# Fitting an antibody to a DUF1540 domain

How does an antibody grip a surface that is both greasy and charged? This site on a Clostridium DUF1540 domain-containing protein mixes hydrophobic helical side chains, which favor burial, with lysines and a glutamate, which are costly to take out of water.

Target: MNKLGCSAMDCVNNISGLCSANVILVTGHDASSSSGTQCGTFAEKSFKNAVTSVGNTNYVGELKQIFSNNSEILMSPEVKCEARKCAYNKRGECSADNLVIFGPEARSSYGTACETFIEG

Starting antibody Fv: VH: EVQLVESGAEVKKPGSSVKVSCKASGDSVLNGIYSWVRQAPGQGLEWMGGIVPIKGIENYAQKFQGRVTITADESTSTAYMELSSLRSEDTAVYYCARLGVYYNDDTGYYPVMIVWGQGTTVTVSS VL: QSALTQPASVSGSLGQSVTISCTGSSSDSGDYYHVSWYQQHPGKAPNLMIYDDDRASGVSNRFSGSKSGNTASLTISGLQAEDEADYYCSSLADDGVYVFGGGTKLTVL

This is the structural model for those sequences.
Amino acid sequence: MNKLGCSAMDCVNNISGLCSANVILVTGHDASSSSGTQCGTFAEKSFKNAVTSVGNTNYVGELKQIFSNNSEILMSPEVKCEARKCAYNKRGECSADNLVIFGPEARSSYGTACETFIEG
Amino acid sequence: EVQLVESGAEVKKPGSSVKVSCKASGDSVLNGIYSWVRQAPGQGLEWMGGIVPIKGIENYAQKFQGRVTITADESTSTAYMELSSLRSEDTAVYYCARLGVYYNDDTGYYPVMIVWGQGTTVTVSS
Amino acid sequence: QSALTQPASVSGSLGQSVTISCTGSSSDSGDYYHVSWYQQHPGKAPNLMIYDDDRASGVSNRFSGSKSGNTASLTISGLQAEDEADYYCSSLADDGVYVFGGGTKLTVL
């Protein structure tokens, strides 16, 4: 399980810098740097987007995180990745133990990036 | 099967507040999406607002913005709706509803009010 | 703001078919809404009948839903006395506000 932190506070899945999605997709098939990647699962906070995102919600992880007394990251999504040049991309799955999605002012997927990307 | 049981009828004076509870049984309140819908005597259905507890996000109809608060309590598996500054026009039956989310290839995900509470009559009179 | 328009009343004879329309405003962001239909008998909570063109669990196949452009339709065939009720269409609008149509009273003659 990757441990993911996310600075995109305006994402419907972002809960205190953690991601409540079951699965996210990092896009940017031909990216050669972090800036060429995005979180394709990003959805701006709104009631409509919250309703439509419940099918991709990590209920178990959220419960574990609530009862952890904030001791460690327990809620984290599965990370699929299209960035074929990333050293951590193993057959479309992210192999990094710790990931950071950066996008503190993001209003769309294009305002986000996988900061952990390393060309290899 | 999820069932919703609302709190009992209330008689309130103008200017006061009312808080209606909606207890979910058969599943956790965190696993659902909840709406509140009211119906004044002889009138149609009027959506008041809703909450997605697992995401911590709520929304309210413009008419009620500033007067309505919708919350959910995971420990008691109960959703709440509080309406303040009551007026005689707020006399109505108040329903809670649990939403299901369905998928259509053409339109994507859409919510539907699958399960309804029995309704709580709130009468506002002096 | 979004609005769903229904006729105030419709009527039909026992055994016949009736159709209730639900039309979205042309000022909405889409050409149509995904629409659900609720039946309400006097003194009772609404009951889900149709979502999109699917029937809710336990709903007779006499009830069907369809959509053409901005208009959704509820068709009830083989009308029975117990079908006499109020019918509401509903949808979640683009602004995240759930809306109901004004309701249609169905009278079975």

All structures and outcomes here are computed from modelled interfaces, not measured. Antibody residues are marked HC (heavy chain) or LC (light chain), unmarked residues belong to the target, and numbering is sequential along each chain. Each design mutates the reference, the best design so far.

## Design 1: HC I33W, LC D94Y

What do aromatics do in CDR-H1 and CDR-L3?

Prediction: The design ranks far worse. In the reference, HC I33 rests against V51 and V54, and LC D94 forms a salt bridge with K48. The mutant has no reliable pose, so crowding and lost charge pairing are only possible causes.

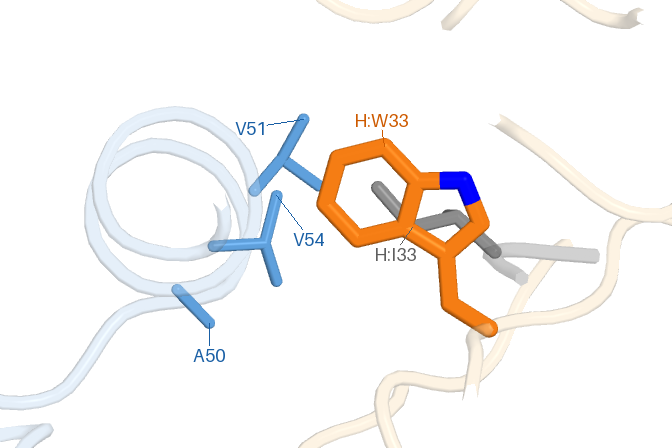
HC I33W near A50, V51 and V54, with the old side chain gray, the new one orange and target residues blue. These views use one predicted model apiece and draw its polar contacts as dashes; a bond that most other predictions lack is treated as absent in the text.

## Design 2: HC I54W, HC N59V

Does CDR-H2 suit a tryptophan and a valine?

Prediction: Predicted affinity falls sharply. HC I54 originally meets T57, Y59 and E62, while HC N59 touches F47. Tryptophan may be too large, but the new geometry is too uncertain to tell.

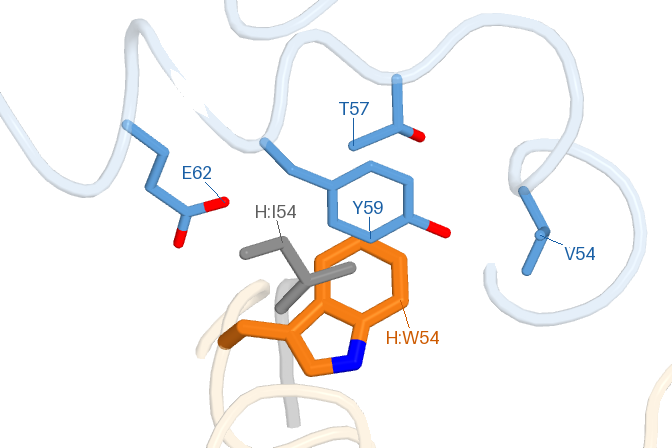
HC I54W with target V54, T57, Y59 and E62.

## Design 3: HC N31Y, LC L92V

What if a CDR-H1 side chain grows while one in CDR-L3 shrinks?

Prediction: The predicted effect is roughly neutral, and the reference stays. HC Y31 keeps the Y59 contact and adds L63, while LC V92 loses leucine's hold on F47 and K48. Gain and loss may cancel.

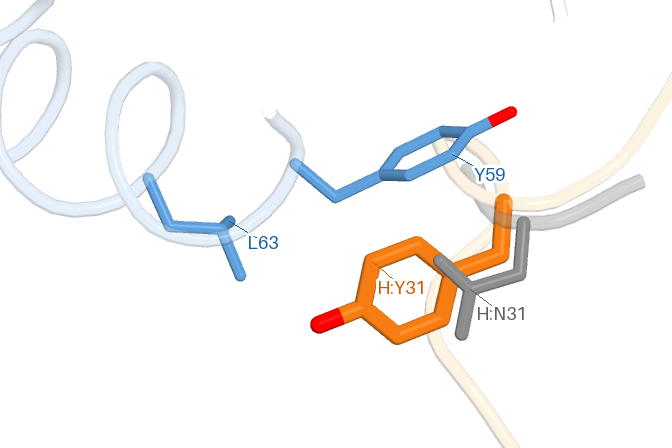
HC N31Y beside target Y59 and L63.

## Design 4: HC K55G, LC D94Q

What follows from removing charges in CDR-H2 and CDR-L3?

Prediction: The pair is predicted to destabilize the complex severely. HC K55 hydrogen-bonds to N13, S20 and T57. Glycine has no side chain to do so, and glutamine cannot replace the salt bridge to K48. Either loss could matter, and no dependable pose emerges.

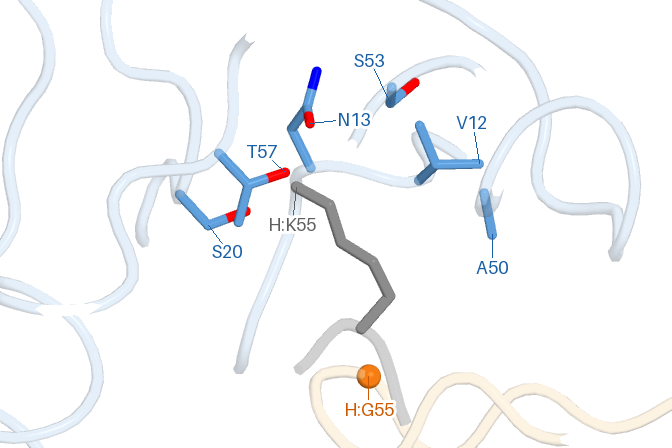
HC K55G among target V12, N13, S20, A50, S53 and T57.

## Design 5: HC N59W, HC V101F

How do large rings fare in CDR-H2 and CDR-H3?

Prediction: The predicted effect is strongly negative. HC N59 and HC V101 already touch F47 and V54, respectively, so rings may lack room. The mutant cannot be placed well enough to confirm this.

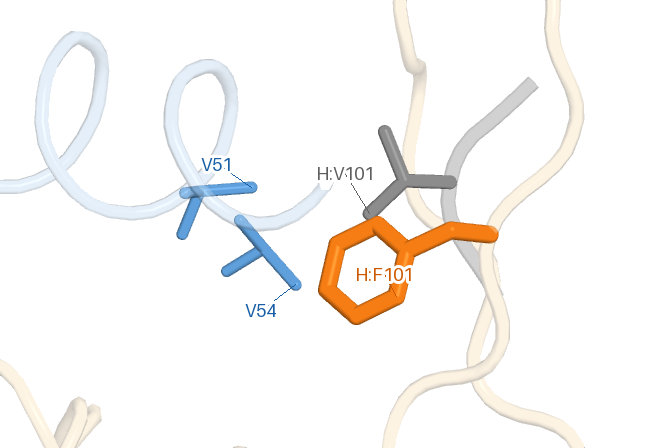
HC V101F near target V51 and V54.

## Design 6: HC L30I, HC N31I

What about adjacent isoleucines in CDR-H1?

Prediction: Predicted affinity rises, and this becomes the reference. HC L30 only grazes Y59 and L63, whereas HC I30 settles against L63. HC I31 retains asparagine's contact with Y59, now through a nonpolar side chain. Together they plausibly match this hydrophobic patch better.

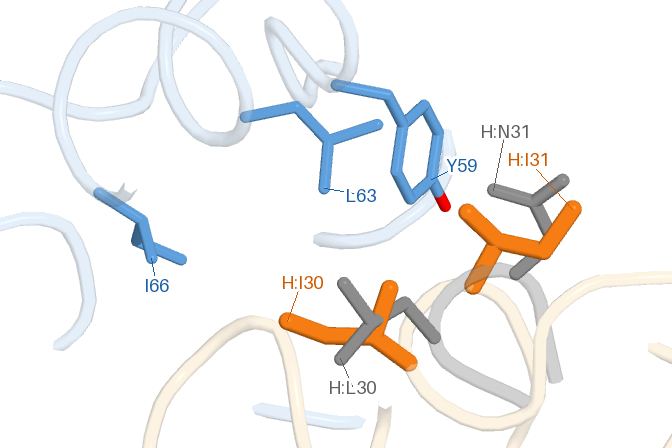
HC L30I and HC N31I with target Y59, L63 and I66.

## Design 7: HC P111D, LC H34N

How do small polar residues play out in CDR-H3 and CDR-L1?

Prediction: The design ranks better, and both mutations carry forward. HC D111 gives up proline's contact with V51, while LC N34 brushes V51 and T52, where histidine had no stable contact.

These local changes hardly explain the gain, but the antibody also shifts. HC I31 gains E62 and L63, HC I33 trades V54 for F47, and HC I54 leaves T57 and Y59. The benefit may come from this new seating.

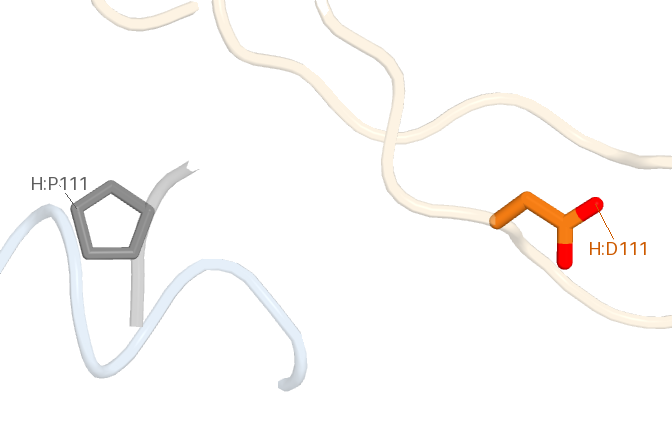
HC P111D, with the old binder overlaid on the new pose and no target residue close enough to draw.

## Design 8: HC I31R, LC D94E

What comes of arginine in CDR-H1 and a longer acid in CDR-L3?

Prediction: Predicted affinity falls. LC E94 forms a salt bridge with K48, which LC D94 only skims in the current reference. However, HC R31 keeps L63 while losing Y59 and E62. The lost packing seems to outweigh the charge pair.

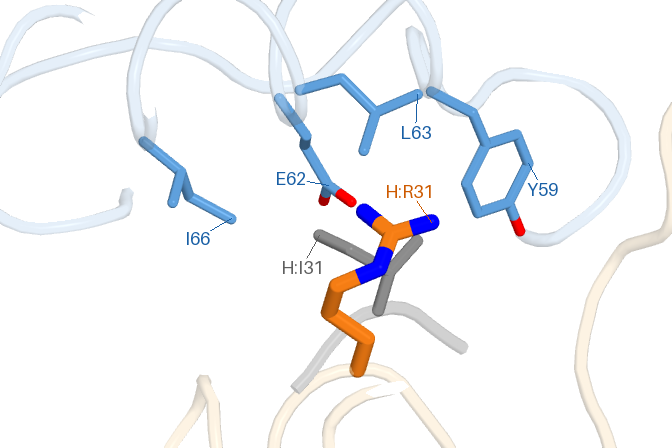
HC I31R beside target Y59, E62, L63 and I66.

## Design 9: HC I31Y, HC I57V

Can tyrosine and valine replace isoleucines in CDR-H1 and CDR-H2?

Prediction: This combination ranks far worse. HC V57 preserves the contacts with K45, S46 and F47, while HC Y31 keeps L63 but exchanges Y59 and E62 for I66. That points toward the tyrosine without isolating it.

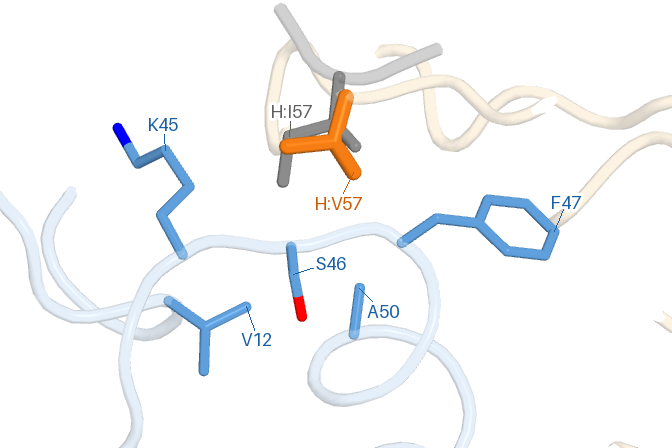
HC I57V with target V12, K45, S46, F47 and A50.

## Design 10: LC L92W, LC G96S

How does CDR-L3 respond to added bulk?

Prediction: Predicted affinity falls steeply. LC W92 adds F47 to leucine's K48 and V51 contacts, and LC S96, like glycine, only brushes the target. The pose moves, separating HC I31 from E62 and L63, and HC I33 from F47. The local gain apparently costs heavy-chain packing.

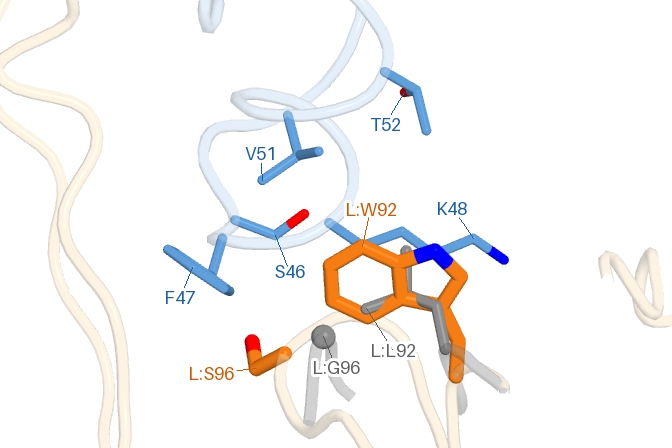
LC L92W and LC G96S near target S46, F47, K48, V51 and T52, with the old binder overlaid on the new pose.

## Design 11: HC S28N, HC K55H

What do asparagine in CDR-H1 and histidine in CDR-H2 change?

Prediction: They are predicted to stabilize the complex and join the reference. HC S28 scarcely reaches L63, whereas HC N28 lies against F67. HC H55 keeps lysine's hydrogen bond to the V12 backbone and leans on K45 instead of V12 and I15. A mostly neutral histidine may suit that positive neighbor.

Elsewhere, framework HC E74 meets F67, HC L99 meets V51, and LC D94 gains a backbone hydrogen bond with K48. Neither mutation can claim the credit alone.

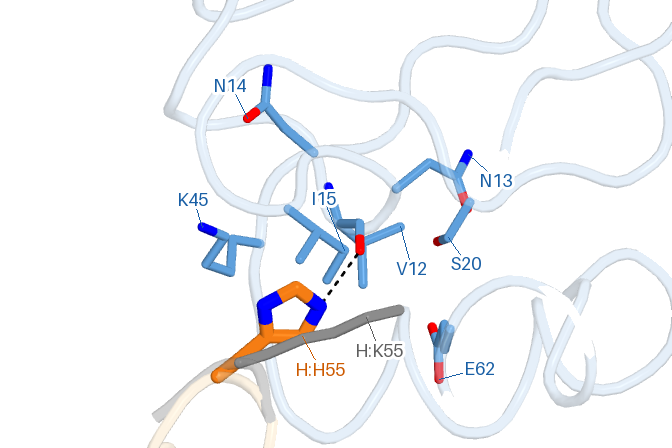
HC K55H among target V12, N13, N14, I15, S20, K45 and E62.

## Design 12: HC G50W, LC Y98V

What if CDR-H2 gains an aromatic and CDR-L3 loses one?

Prediction: The predicted effect is large and negative. HC G50 sits at the edge of F47, and LC Y98 covers F47 and V51. Tryptophan may obstruct F47 while valine exposes it, though the mutant's pose is unresolved.

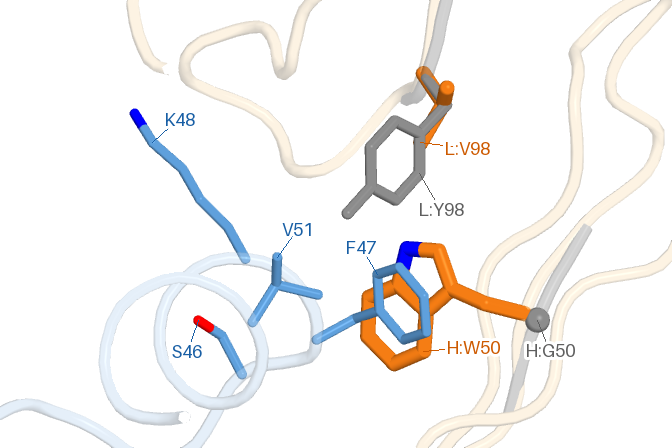
HC G50W and LC Y98V overlaid on the earlier pose, near target S46, F47, K48 and V51.

## Design 13: HC I31Y, HC H55Y

Do tyrosines suit CDR-H1 and CDR-H2?

Prediction: Together they rank far worse. HC Y55 retains the V12 hydrogen bond and K45 contact, but HC Y31 loses Y59 and E62. HC I54 also leaves I15 and I66, and HC E74 leaves F67, suggesting that the rings disturb nearby packing.

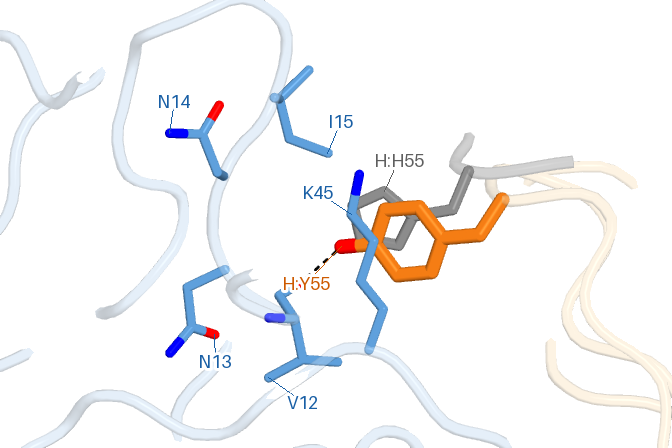
HC H55Y with target V12, N13, N14, I15 and K45.

## Design 14: HC G32M, HC G100L

What happens when glycines in CDR-H1 and CDR-H3 acquire hydrophobic side chains?

Prediction: The change is predicted to destabilize the complex greatly. Both glycines lightly touch Y59. HC M32 engages it more fully, but HC L100 finds no lasting partner, and HC I31 loses Y59, E62 and L63. The glycines may permit loop shapes that position their neighbors.

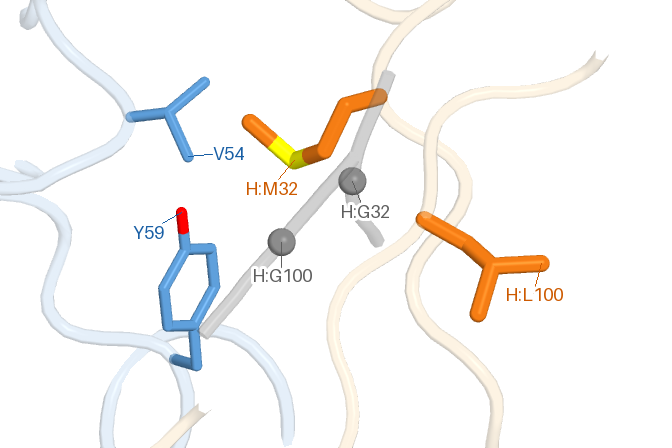
HC G32M and HC G100L near target V54 and Y59.

## Design 15: HC G50Q, LC Y98L

How do midsized side chains behave at these CDR-H2 and CDR-L3 positions?

Prediction: Predicted affinity falls a long way. HC Q50 contacts F47 more firmly than glycine, but LC L98 loses tyrosine's F47 and V51 contacts. The pose shifts, and HC I33 leaves F47 and A50. As in design 12, either mutation could be responsible.

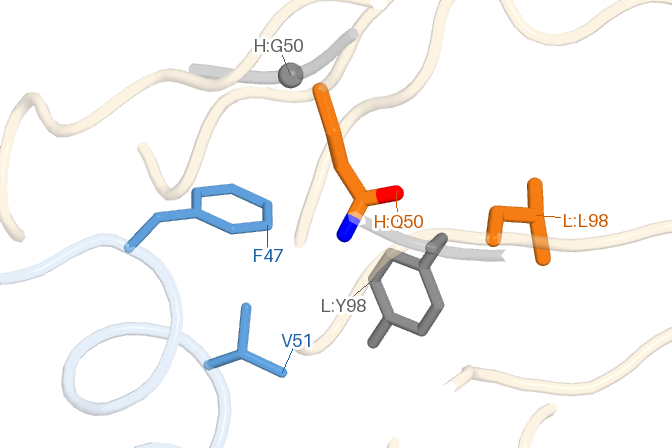
LC Y98L and HC G50Q beside target F47 and V51.

## Design 16: HC I31Y, HC H55K

What if tyrosine in CDR-H1 accompanies a return to lysine in CDR-H2?

Prediction: The result ranks far worse. In a shifted pose, HC K55 recovers its starting hydrogen bonds to N13, S20 and T57 in place of histidine's bond to V12. HC Y31 holds only Y59, and HC I33 and HC W47 both lose F47. The polar gains apparently cannot repay the lost packing.

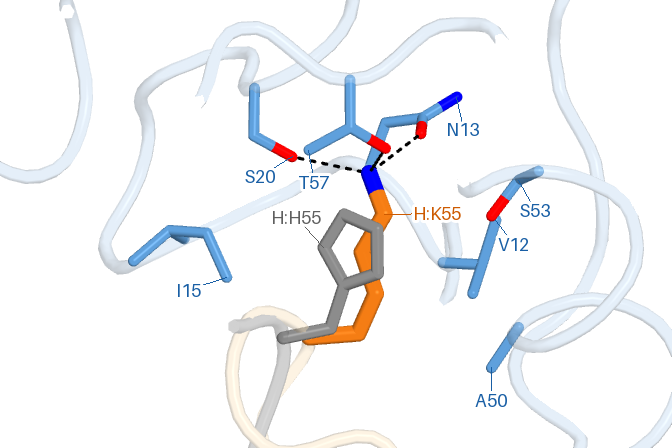
HC H55K near target V12, N13, I15, S20, A50, S53 and T57, with the old binder overlaid on the new pose.

## The final design

Design 11 is the best overall, with a confidently modelled interface that ranks far better than the start. It carries HC S28N, HC L30I, HC N31I, HC K55H, HC P111D and LC H34N.

Final sequence: VH: EVQLVESGAEVKKPGSSVKVSCKASGDNVIIGIYSWVRQAPGQGLEWMGGIVPIHGIENYAQKFQGRVTITADESTSTAYMELSSLRSEDTAVYYCARLGVYYNDDTGYYDVMIVWGQGTTVTVSS VL: QSALTQPASVSGSLGQSVTISCTGSSSDSGDYYNVSWYQQHPGKAPNLMIYDDDRASGVSNRFSGSKSGNTASLTISGLQAEDEADYYCSSLADDGVYVFGGGTKLTVL

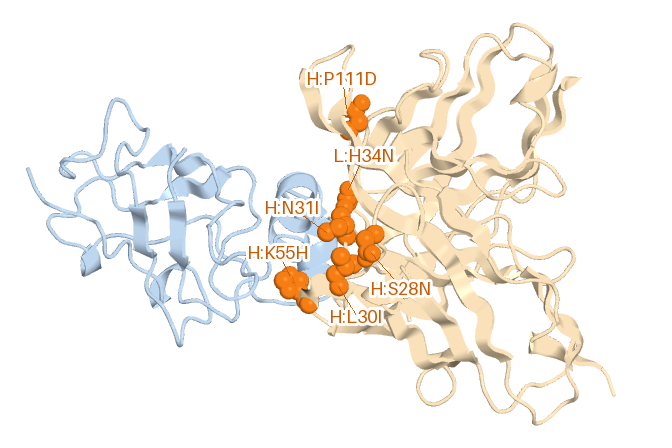
The final complex, with the target pale blue, the binder pale orange and side chains that differ from the start as orange spheres.

## What this target wants

The predictions favor snug, largely hydrophobic coverage of the helices. HC I33, HC W47, HC V52, HC I57, LC L92 and LC Y98 surround the F47–V51 patch. Isoleucines at HC 30, HC 31 and HC 54 cover the stretch from Y59 to I66, and HC N28 reaches F67. For polar partners, they favor HC H55 bonding to the V12 backbone and an acid at LC 94 facing K48.

They disfavor replacing HC I31 with tyrosine or arginine, adding large aromatics to occupied positions, filling the glycines at HC 32, HC 50 and HC 100, or shrinking LC Y98. Because the mutations come in pairs, each single-position rule is an inference. Across these models, a new contact is usually a poor trade for packing lost elsewhere.